Target, the UPF0235 protein ENW23_15990 from Verrucomicrobiota (possibly one domain of it): MARVDGRRTFLERSFQTIATMNPAWLNPSSDFVTISIKVQPRAAQNAVRDTGGPELHVRLTAPPVDNEANVELVRFFAKLLDCPRNSIQIRRGHSSRHKVVEIRGLTPDLIVNRLLANKD

Starting design, a minibinder of 65 residues: DEERIERLRELIVFFYEAIVELRRRIREARRNGASEEEQEYYRWLYYIARYQYRRNKRKLEEALQ

Here is the predicted structure of the unmutated complex.
Amino acid sequence: MARVDGRRTFLERSFQTIATMNPAWLNPSSDFVTISIKVQPRAAQNAVRDTGGPELHVRLTAPPVDNEANVELVRFFAKLLDCPRNSIQIRRGHSSRHKVVEIRGLTPDLIVNRLLANKD
Amino acid sequence: DEERIERLRELIVFFYEAIVELRRRIREARRNGASEEEQEYYRWLYYIARYQYRRNKRKLEEALQ
């Protein structure tokens, strides 16, 4: 007996709907992905925190709003994403705790999984 | 506005139900040895559902102030 479960069909449509979405902090384009972040400098450890808001929160040990924080951010993201540092560029907010970071060569799902993988 | 609040409540339920089902599918995919691509797909959907759930809960809290 082949049975089409109405709840199962509904859930598959729900997954298709969800698959068209991105978190507000992640914006894909044809050549790269950008993410919006808020940096908390002078933290005890480098860490990423997803708050469910429009910016991904990133803690860095470096002092605030200078080249040291930007260099540390790129190094930290390259380590988490397992990608070359030159795939990561700060597009906006070089002197601000609110930054837009460009990532080339990775898909949105891979970026999310690698930045937040320890949240399983 | 009452209509906006009701829409937000509906979205919260939608994403909550998706979270529950996606968690179940992730566990089953691991147990059955599904491909890495299939497991990553469910994790991606799970993350989006959780993100949207939290976002709509925050919007509801703001609308009720």

The site ran from a target helix bearing Leu11, Phe15, Ile18 and Ala19 into a loop from Met21 to Trp25. It also took in the loop around Asp50 and Gly52, and a helix bearing Val112 and Leu116. The binder laid two helices across this surface. All structures and binding effects here came from computation, not measurement. Each trial mutated the parent sequence, meaning the best design up to that point.

## Trial 1: positions 22 and 41

The binder received glutamate in place of Leu22 and phenylalanine in place of Tyr41. Leu22 had rested against the target's Phe15, which Tyr41 only grazed. The model predicted impaired binding, and the pair was dropped. The variant could not be placed reliably on the target. A carboxylate is a poor substitute for leucine beside an aromatic ring, but neither mutation was tested alone.

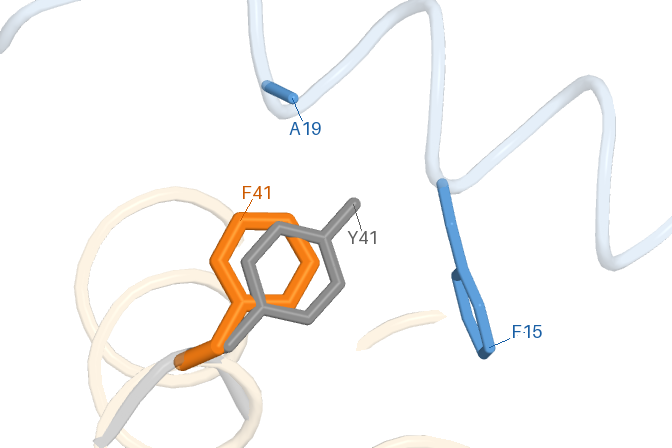
Phenylalanine in place of Tyr41, overlaid on the parent's pose near Phe15 and Ala19, with the old side chain gray, the new one orange and target residues blue. In every panel, a dashed line is a polar contact in that particular model; the text follows the consensus of the predictions, so the two can differ.

## Trial 2: position 48

Phenylalanine went in place of the binder's Ile48, which had nestled among the target's Ile18, Met21 and Pro23. The variant was predicted to be a worse binder than the parent sequence and was set aside. No dependable pose emerged. The side chain was still hydrophobic, so the ring's size or shape was the likelier problem.

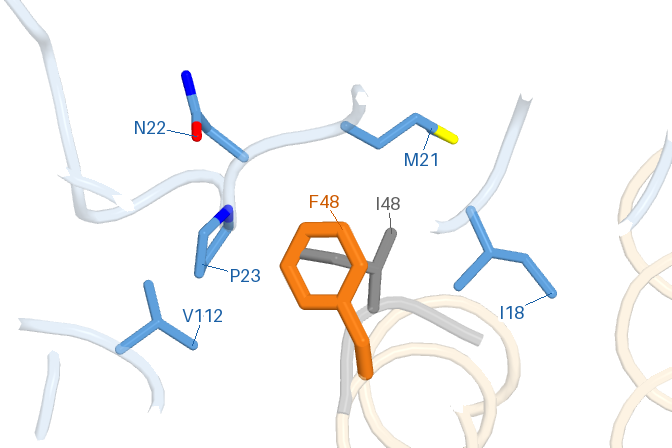
Phenylalanine in place of Ile48, with the target's Ile18, Met21, Pro23 and Val112.

## Trial 3: positions 47 and 48

This trial put leucine in place of Tyr47 and threonine in place of Ile48. The binder's Tyr47 had touched the target's Pro23, Val112 and Leu116 and hydrogen-bonded to Trp25 and Asp50, while Ile48 lay against Ile18, Met21 and Pro23. The pair was expected to leave the binder less able to bind, and was not kept. Its placement was uncertain. Lost hydrogen bonds or a hydroxyl in a nonpolar hollow could each have been responsible.

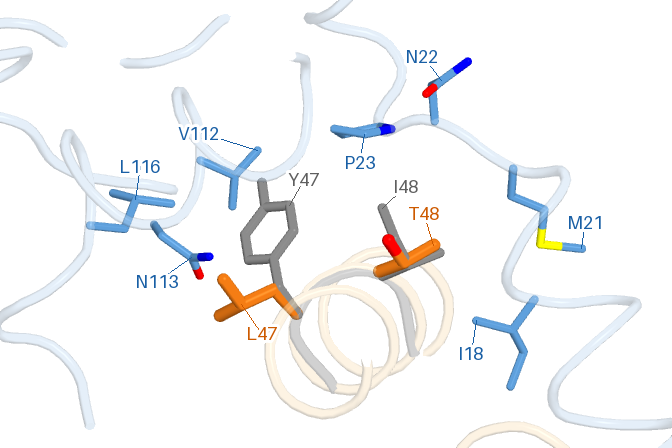
Leucine in place of Tyr47 and threonine in place of Ile48, overlaid on the parent's pose near the target's Ile18, Met21, Pro23, Val112 and Leu116.

## Trial 4: position 51

The binder took phenylalanine in place of Tyr51, which had contacted the target's Pro23, Ala24, Trp25 and Gly52 and hydrogen-bonded to the backbone of Ala24 and Gly53. Predicted affinity was lower, so tyrosine stayed. No trustworthy complex was obtained. Only a hydroxyl had been removed, suggesting that these loops needed a hydrogen-bonding partner.

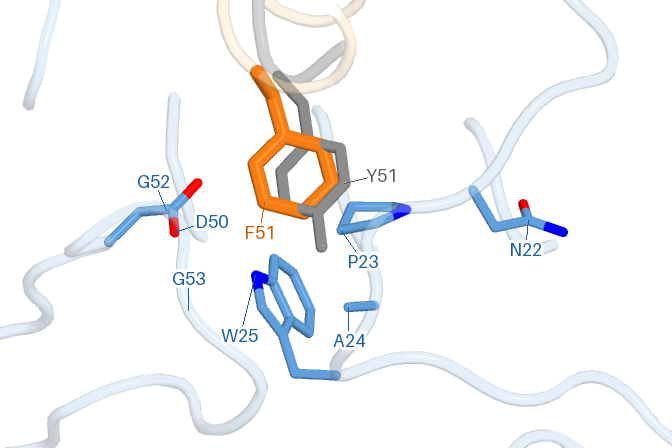
Phenylalanine in place of Tyr51, with the target's Pro23, Ala24, Trp25, Gly52 and Gly53.

## Trial 5: position 45

Arginine went in place of the binder's Leu45, which had covered the target's Phe15, Ile18 and Ala19. The computed result was impaired binding, and the mutation was discarded. The model found no convincing pose. A long, charged side chain was probably ill suited to this nonpolar helix face.

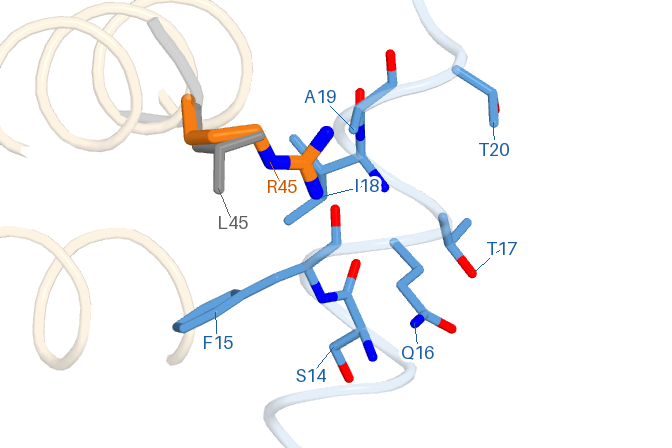
Arginine in place of Leu45, overlaid on the parent's pose near the target's Phe15, Ile18 and Ala19.

## Trial 6: positions 52 and 55

The mutations were histidine in place of Gln52 and glutamine in place of Arg55. The binder's Gln52 had leaned on the target's Met21, and Arg55 had brushed Gly52. This variant was predicted to be the better binder and became the parent sequence. His52 kept the Met21 contact and added a hydrogen bond to its backbone, while Gln55 stayed marginal. That bond may have helped, although the two mutations were never separated.

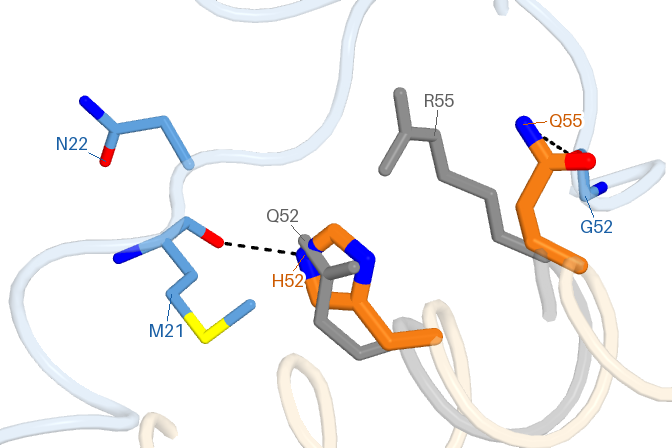
Histidine in place of Gln52 and glutamine in place of Arg55, with the target's Met21, Asn22 and Gly52.

## Trial 7: position 14

Histidine was tried in place of the binder's Phe14, which had lain against the target's Ser14 and Ile18. The change was expected to weaken binding and was not carried forward. His14 lost Ile18 and only skimmed the target's Phe10 and Ser14. The smaller, more polar ring presumably covered this helix less well.

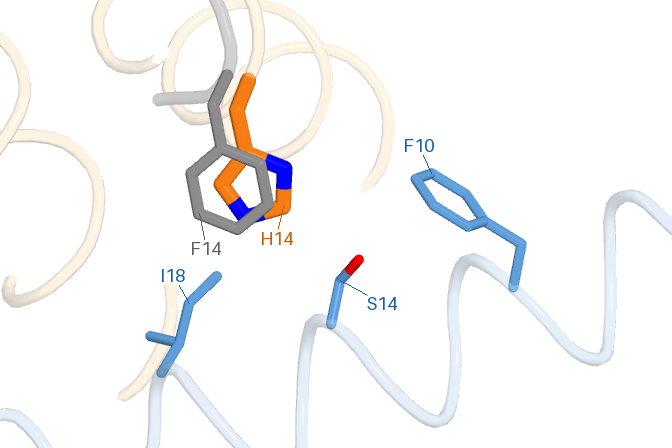
Histidine in place of Phe14, with the target's Phe10, Ser14 and Ile18.

## Trial 8: position 47

Leucine went in place of the binder's Tyr47, this time alone. The tyrosine had reached from the target's Val112 and Leu116 to Pro23, Trp25 and Asp50, hydrogen-bonding to the last two. Predicted affinity was far higher, and the variant became the parent sequence.

Leu47 retained only Val112 and Leu116. Elsewhere, the binder's Trp44 gained a backbone hydrogen bond to the target's Asn113, Tyr51 met Asp50, and Arg54 bonded to the Asp50 backbone, while Glu21 lost touch with the target's Phe15. The smaller side chain may have let the helix seat better, outweighing the tyrosine's hydrogen bonds. This also cast suspicion on Thr48 in trial 3, though that trial had a different parent.

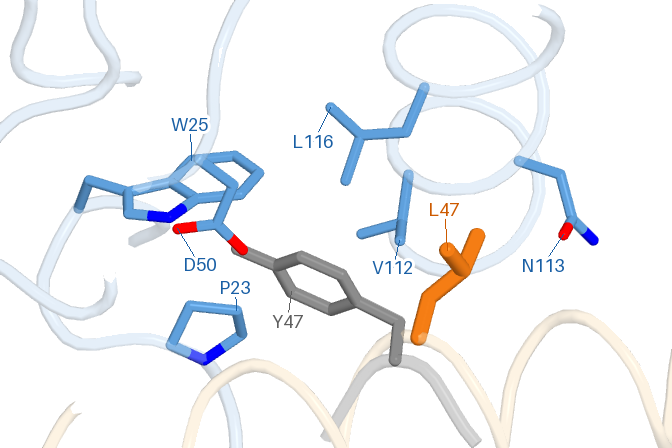
Leucine in place of Tyr47, with the target's Pro23, Trp25, Asp50, Val112 and Leu116.

## Trial 9: position 45

Tyrosine went in place of the binder's Leu45, still seated on the target's Phe15, Ile18 and Ala19. The model predicted severely impaired binding, so leucine remained. The variant had no reliable pose. Taken with the arginine result, this suggested little tolerance here for larger side chains with polar ends.

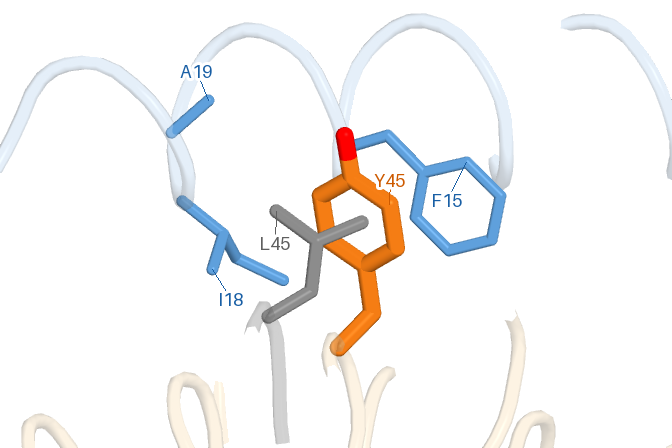
Tyrosine in place of Leu45, with the target's Phe15, Ile18 and Ala19.

## Trial 10: position 43

The binder received glutamate in place of Arg43, which had made only glancing contact with the target's Asn113. The variant was predicted to be a far worse binder and was rejected. Its position on the target was unresolved. So faint a contact did not explain the loss. One possibility was electrostatic: the nearby target helix ends around Leu116, where exposed backbone carbonyls would favor a positive charge.

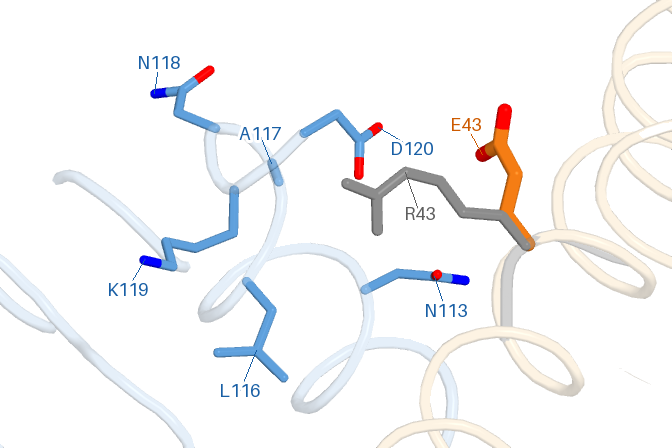
Glutamate in place of Arg43, overlaid on the parent's pose near the target's Asn113, Leu116, Ala117 and Asp120.

## Trial 11: positions 21 and 48

This trial combined methionine in place of Glu21 with leucine in place of Ile48. The binder's Glu21 had touched the target's Leu11, and Ile48 had met Ile18, Met21 and Pro23. The pair was expected to leave the binder much less able to bind, and was dropped. No credible pose was found. Leucine's different branching may have fitted poorly, but the methionine could also have been at fault.

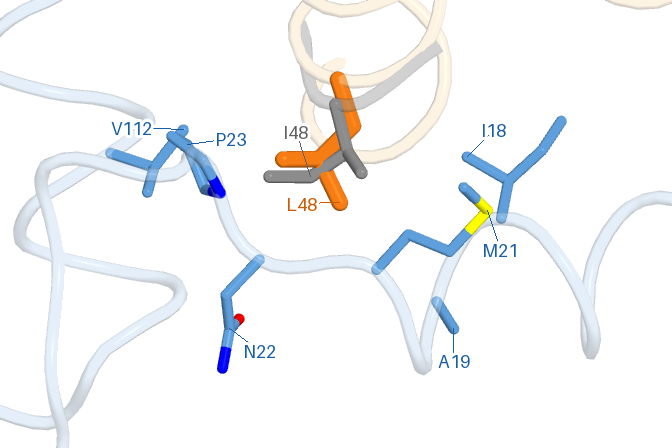
Leucine in place of Ile48, with the target's Ile18, Met21, Pro23 and Val112.

## Trial 12: positions 45 and 48

Isoleucine went in place of Leu45, and valine in place of Ile48. These binder residues had together spanned the target's Phe15, Ile18, Ala19, Met21 and Pro23. Computed affinity was far lower, and neither mutation was kept.

Ile45 preserved leucine's contacts, but Val48 no longer reached Pro23. The binder's Glu40 and Trp44 lost backbone hydrogen bonds to the target's Asn113, and Arg58 left Gly52, although Glu21 regained the target's Phe15. Together, these conservative changes seem to have disturbed the seating of the second helix.

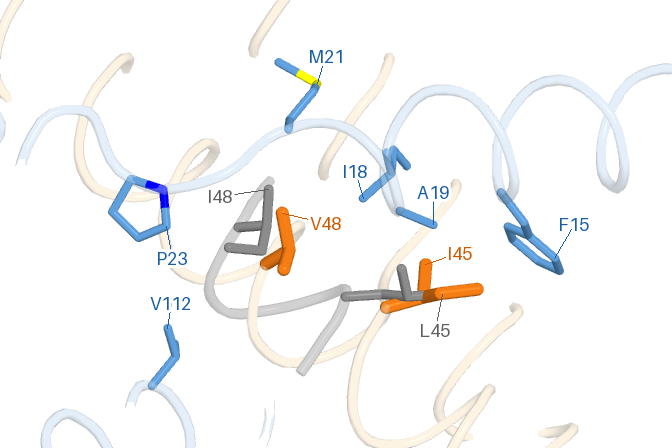
Isoleucine in place of Leu45 and valine in place of Ile48, with the target's Phe15, Ile18, Ala19, Met21 and Pro23.

## Trial 13: positions 44 and 48

The binder took methionine in place of Trp44 and valine in place of Ile48. Trp44 had bridged the target's Ala19, Asp109 and Val112, with a backbone hydrogen bond to Asn113, while Ile48 sat against Ile18, Met21 and Pro23. The prediction was greatly impaired binding, and the parent sequence stood. The complex could not be modelled with confidence. Shrinking both side chains probably left the center underfilled, though their separate effects were unknown.

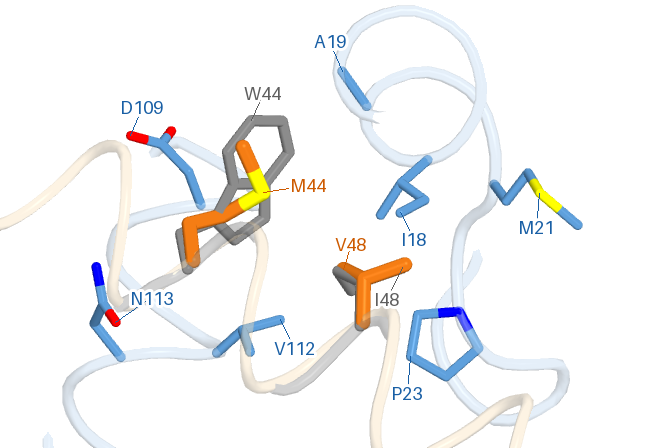
Methionine in place of Trp44 and valine in place of Ile48, overlaid on the parent's pose near the target's Ile18, Ala19, Pro23, Asp109 and Val112.

## Trial 14: positions 25 and 40

Asparagine went in place of Arg25, and tryptophan in place of Glu40. The binder's Arg25 had lain along the target's Phe15, and Glu40 had made a backbone hydrogen bond to Asn113. The variant was predicted to be a much worse binder and was discarded.

The pose shifted: Trp40 met the target's Pro108, and Asn25 scarcely reached the target's Phe15, which the binder's Tyr42 now contacted. The binder's own Phe15 lost the target's Ile18, and Trp44 lost Ala19 and Asn113. Either mutation might have displaced the binder from those central contacts.

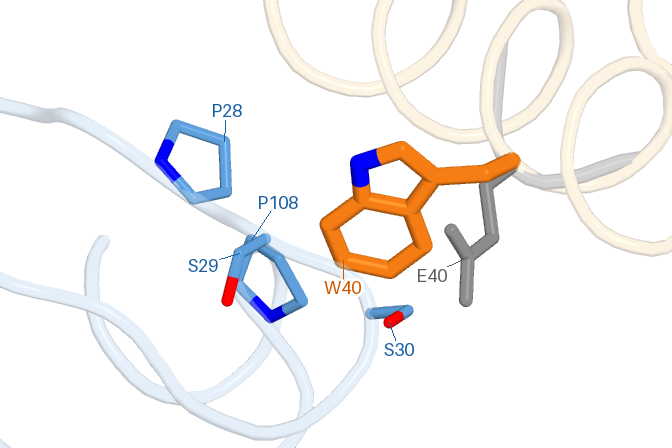
Tryptophan in place of Glu40, with the parent overlaid on the new pose near the target's Pro28, Ser29, Ser30 and Pro108.

## Trial 15: position 42

Phenylalanine went in place of the binder's Tyr42, which had only brushed the target's Phe15. The variant was expected to bind about as well as the parent sequence, which was retained. Phe42 made the same faint contact, and the binder's Arg25 slipped off that target ring. The hydroxyl apparently contributed little.

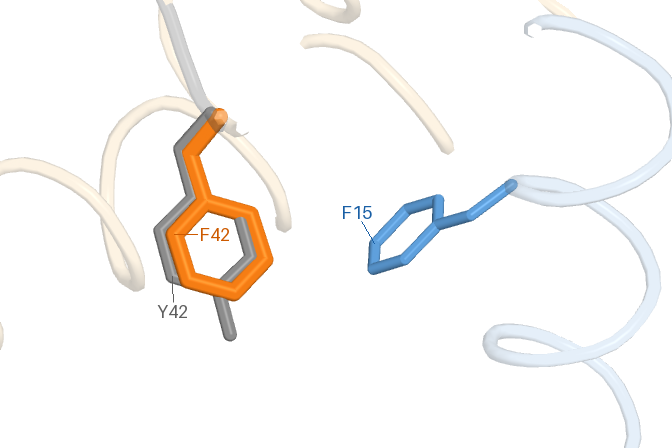
Phenylalanine in place of Tyr42, with the target's Phe15.

## Trial 16: position 51

Histidine went in place of the binder's Tyr51, which had touched the target's Pro23, Trp25, Asp50 and Gly52 and hydrogen-bonded to the backbone of Ala24 and Gly53. Predicted affinity was higher, and this became the parent sequence.

His51 gave up Trp25 and Gly53 but kept the Ala24 bond and added one to Asp50. The binder's Ile48 gained the target's Asn22 and Val112, and Glu21 gained the target's Phe15. Meanwhile the binder's Ala49 lost Ile18, and His52 lost its bond to the target's Met21. A compact ring able to hydrogen-bond, as phenylalanine's cannot, probably suited the gap between the loops.

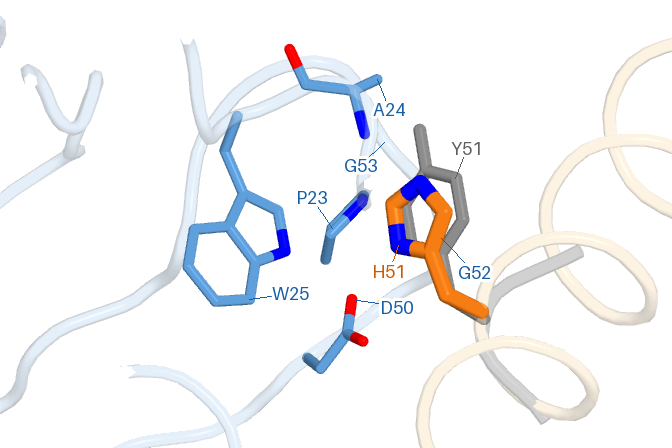
Histidine in place of Tyr51, with the target's Pro23, Ala24, Trp25, Asp50 and Gly52.

## Trial 17: position 51

Lysine was tried in place of the binder's His51, which had sat among the target's Pro23, Ala24, Asp50 and Gly52, bonding to Ala24 and Asp50. The model predicted heavily impaired binding, so histidine stayed. No secure pose emerged. Lysine could in principle pair with Asp50, but a flexible chain presumably could not reproduce a ring's fit and bonding geometry.

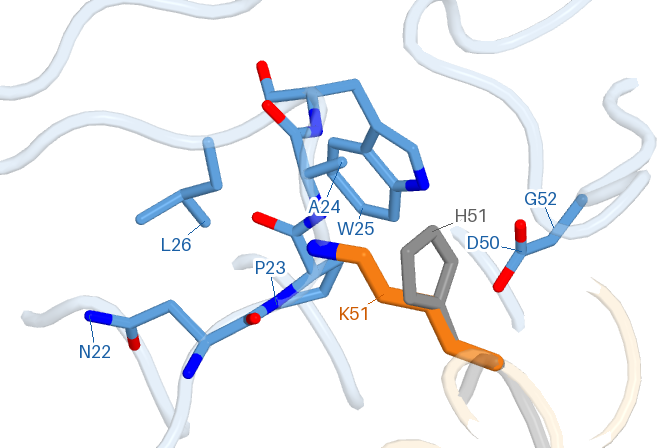
Lysine in place of His51, overlaid on the parent's pose near the target's Pro23, Ala24, Asp50 and Gly52.

## Trial 18: position 58

Alanine went in place of the binder's Arg58, which had rested on the target's Gly52. The variant was predicted to be about as good a binder as the parent sequence and was not adopted. Ala58 made no consistent contact, suggesting that this edge of the interface contributed little.

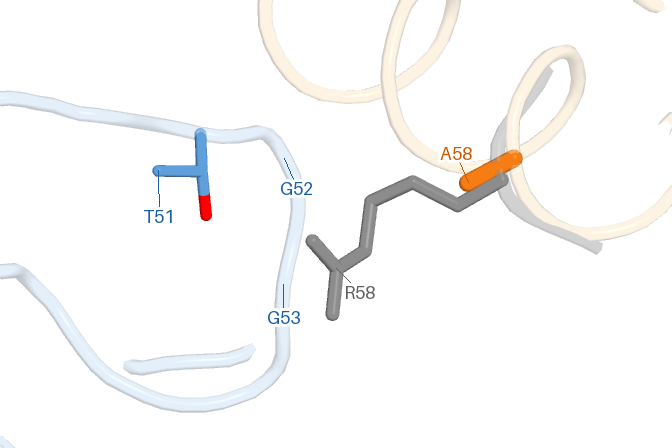
Alanine in place of Arg58, with the target's Thr51, Gly52 and Gly53.

## What the predictions favor

The best design came from trial 16 and carried Leu47, His51, His52 and Gln55. It had a confidently modelled interface and was predicted to bind far better than the starting design.

Final sequence: DEERIERLRELIVFFYEAIVELRRRIREARRNGASEEEQEYYRWLYLIARHHYRQNKRKLEEALQ

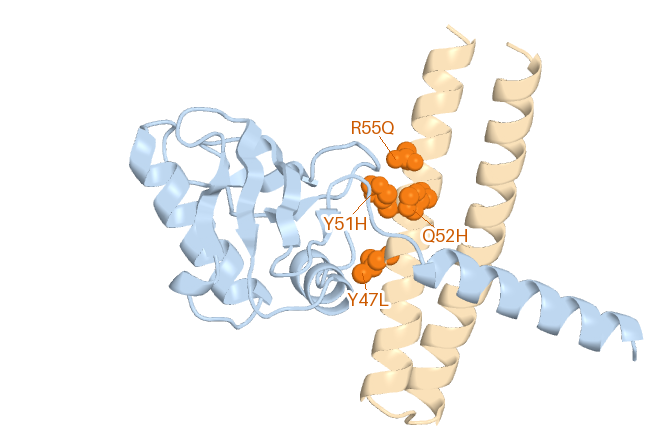
The final complex, with the target pale blue, the binder pale orange and side chains that differ from the start as orange spheres.

The predictions favored a closely fitted hydrophobic center on the binder's second helix. That meant leucine at 45 over the target's Phe15, Ile18 and Ala19, isoleucine at 48 against Ile18, Met21 and Pro23, and leucine rather than tyrosine at 47 against Val112 and Leu116. Trp44 bridged the target's two helices, though it was never mutated alone. From the binder's first helix, phenylalanine at 14 was preferred to histidine beside the target's Ile18.

Around that center, they favored specific polar partners. Position 51 wanted a hydrogen-bonding ring, with histidine the best tried against the target's Ala24 and Asp50. Position 43 preferred arginine, which in the final model bonded to the backbone of the target's Asn113, Leu116 and Ala117. The binder's His52, by then bonded to the backbone of the target's Asn22, and Gln55 were supported only as a pair.

The changes to avoid were arginine or tyrosine at 45, glutamate at 43, and phenylalanine or lysine at 51. Every variant that replaced Ile48 was also predicted to bind worse, although only phenylalanine was tested alone. Positions 42 and 58 each tolerated the one substitution tried, and looked the least demanding.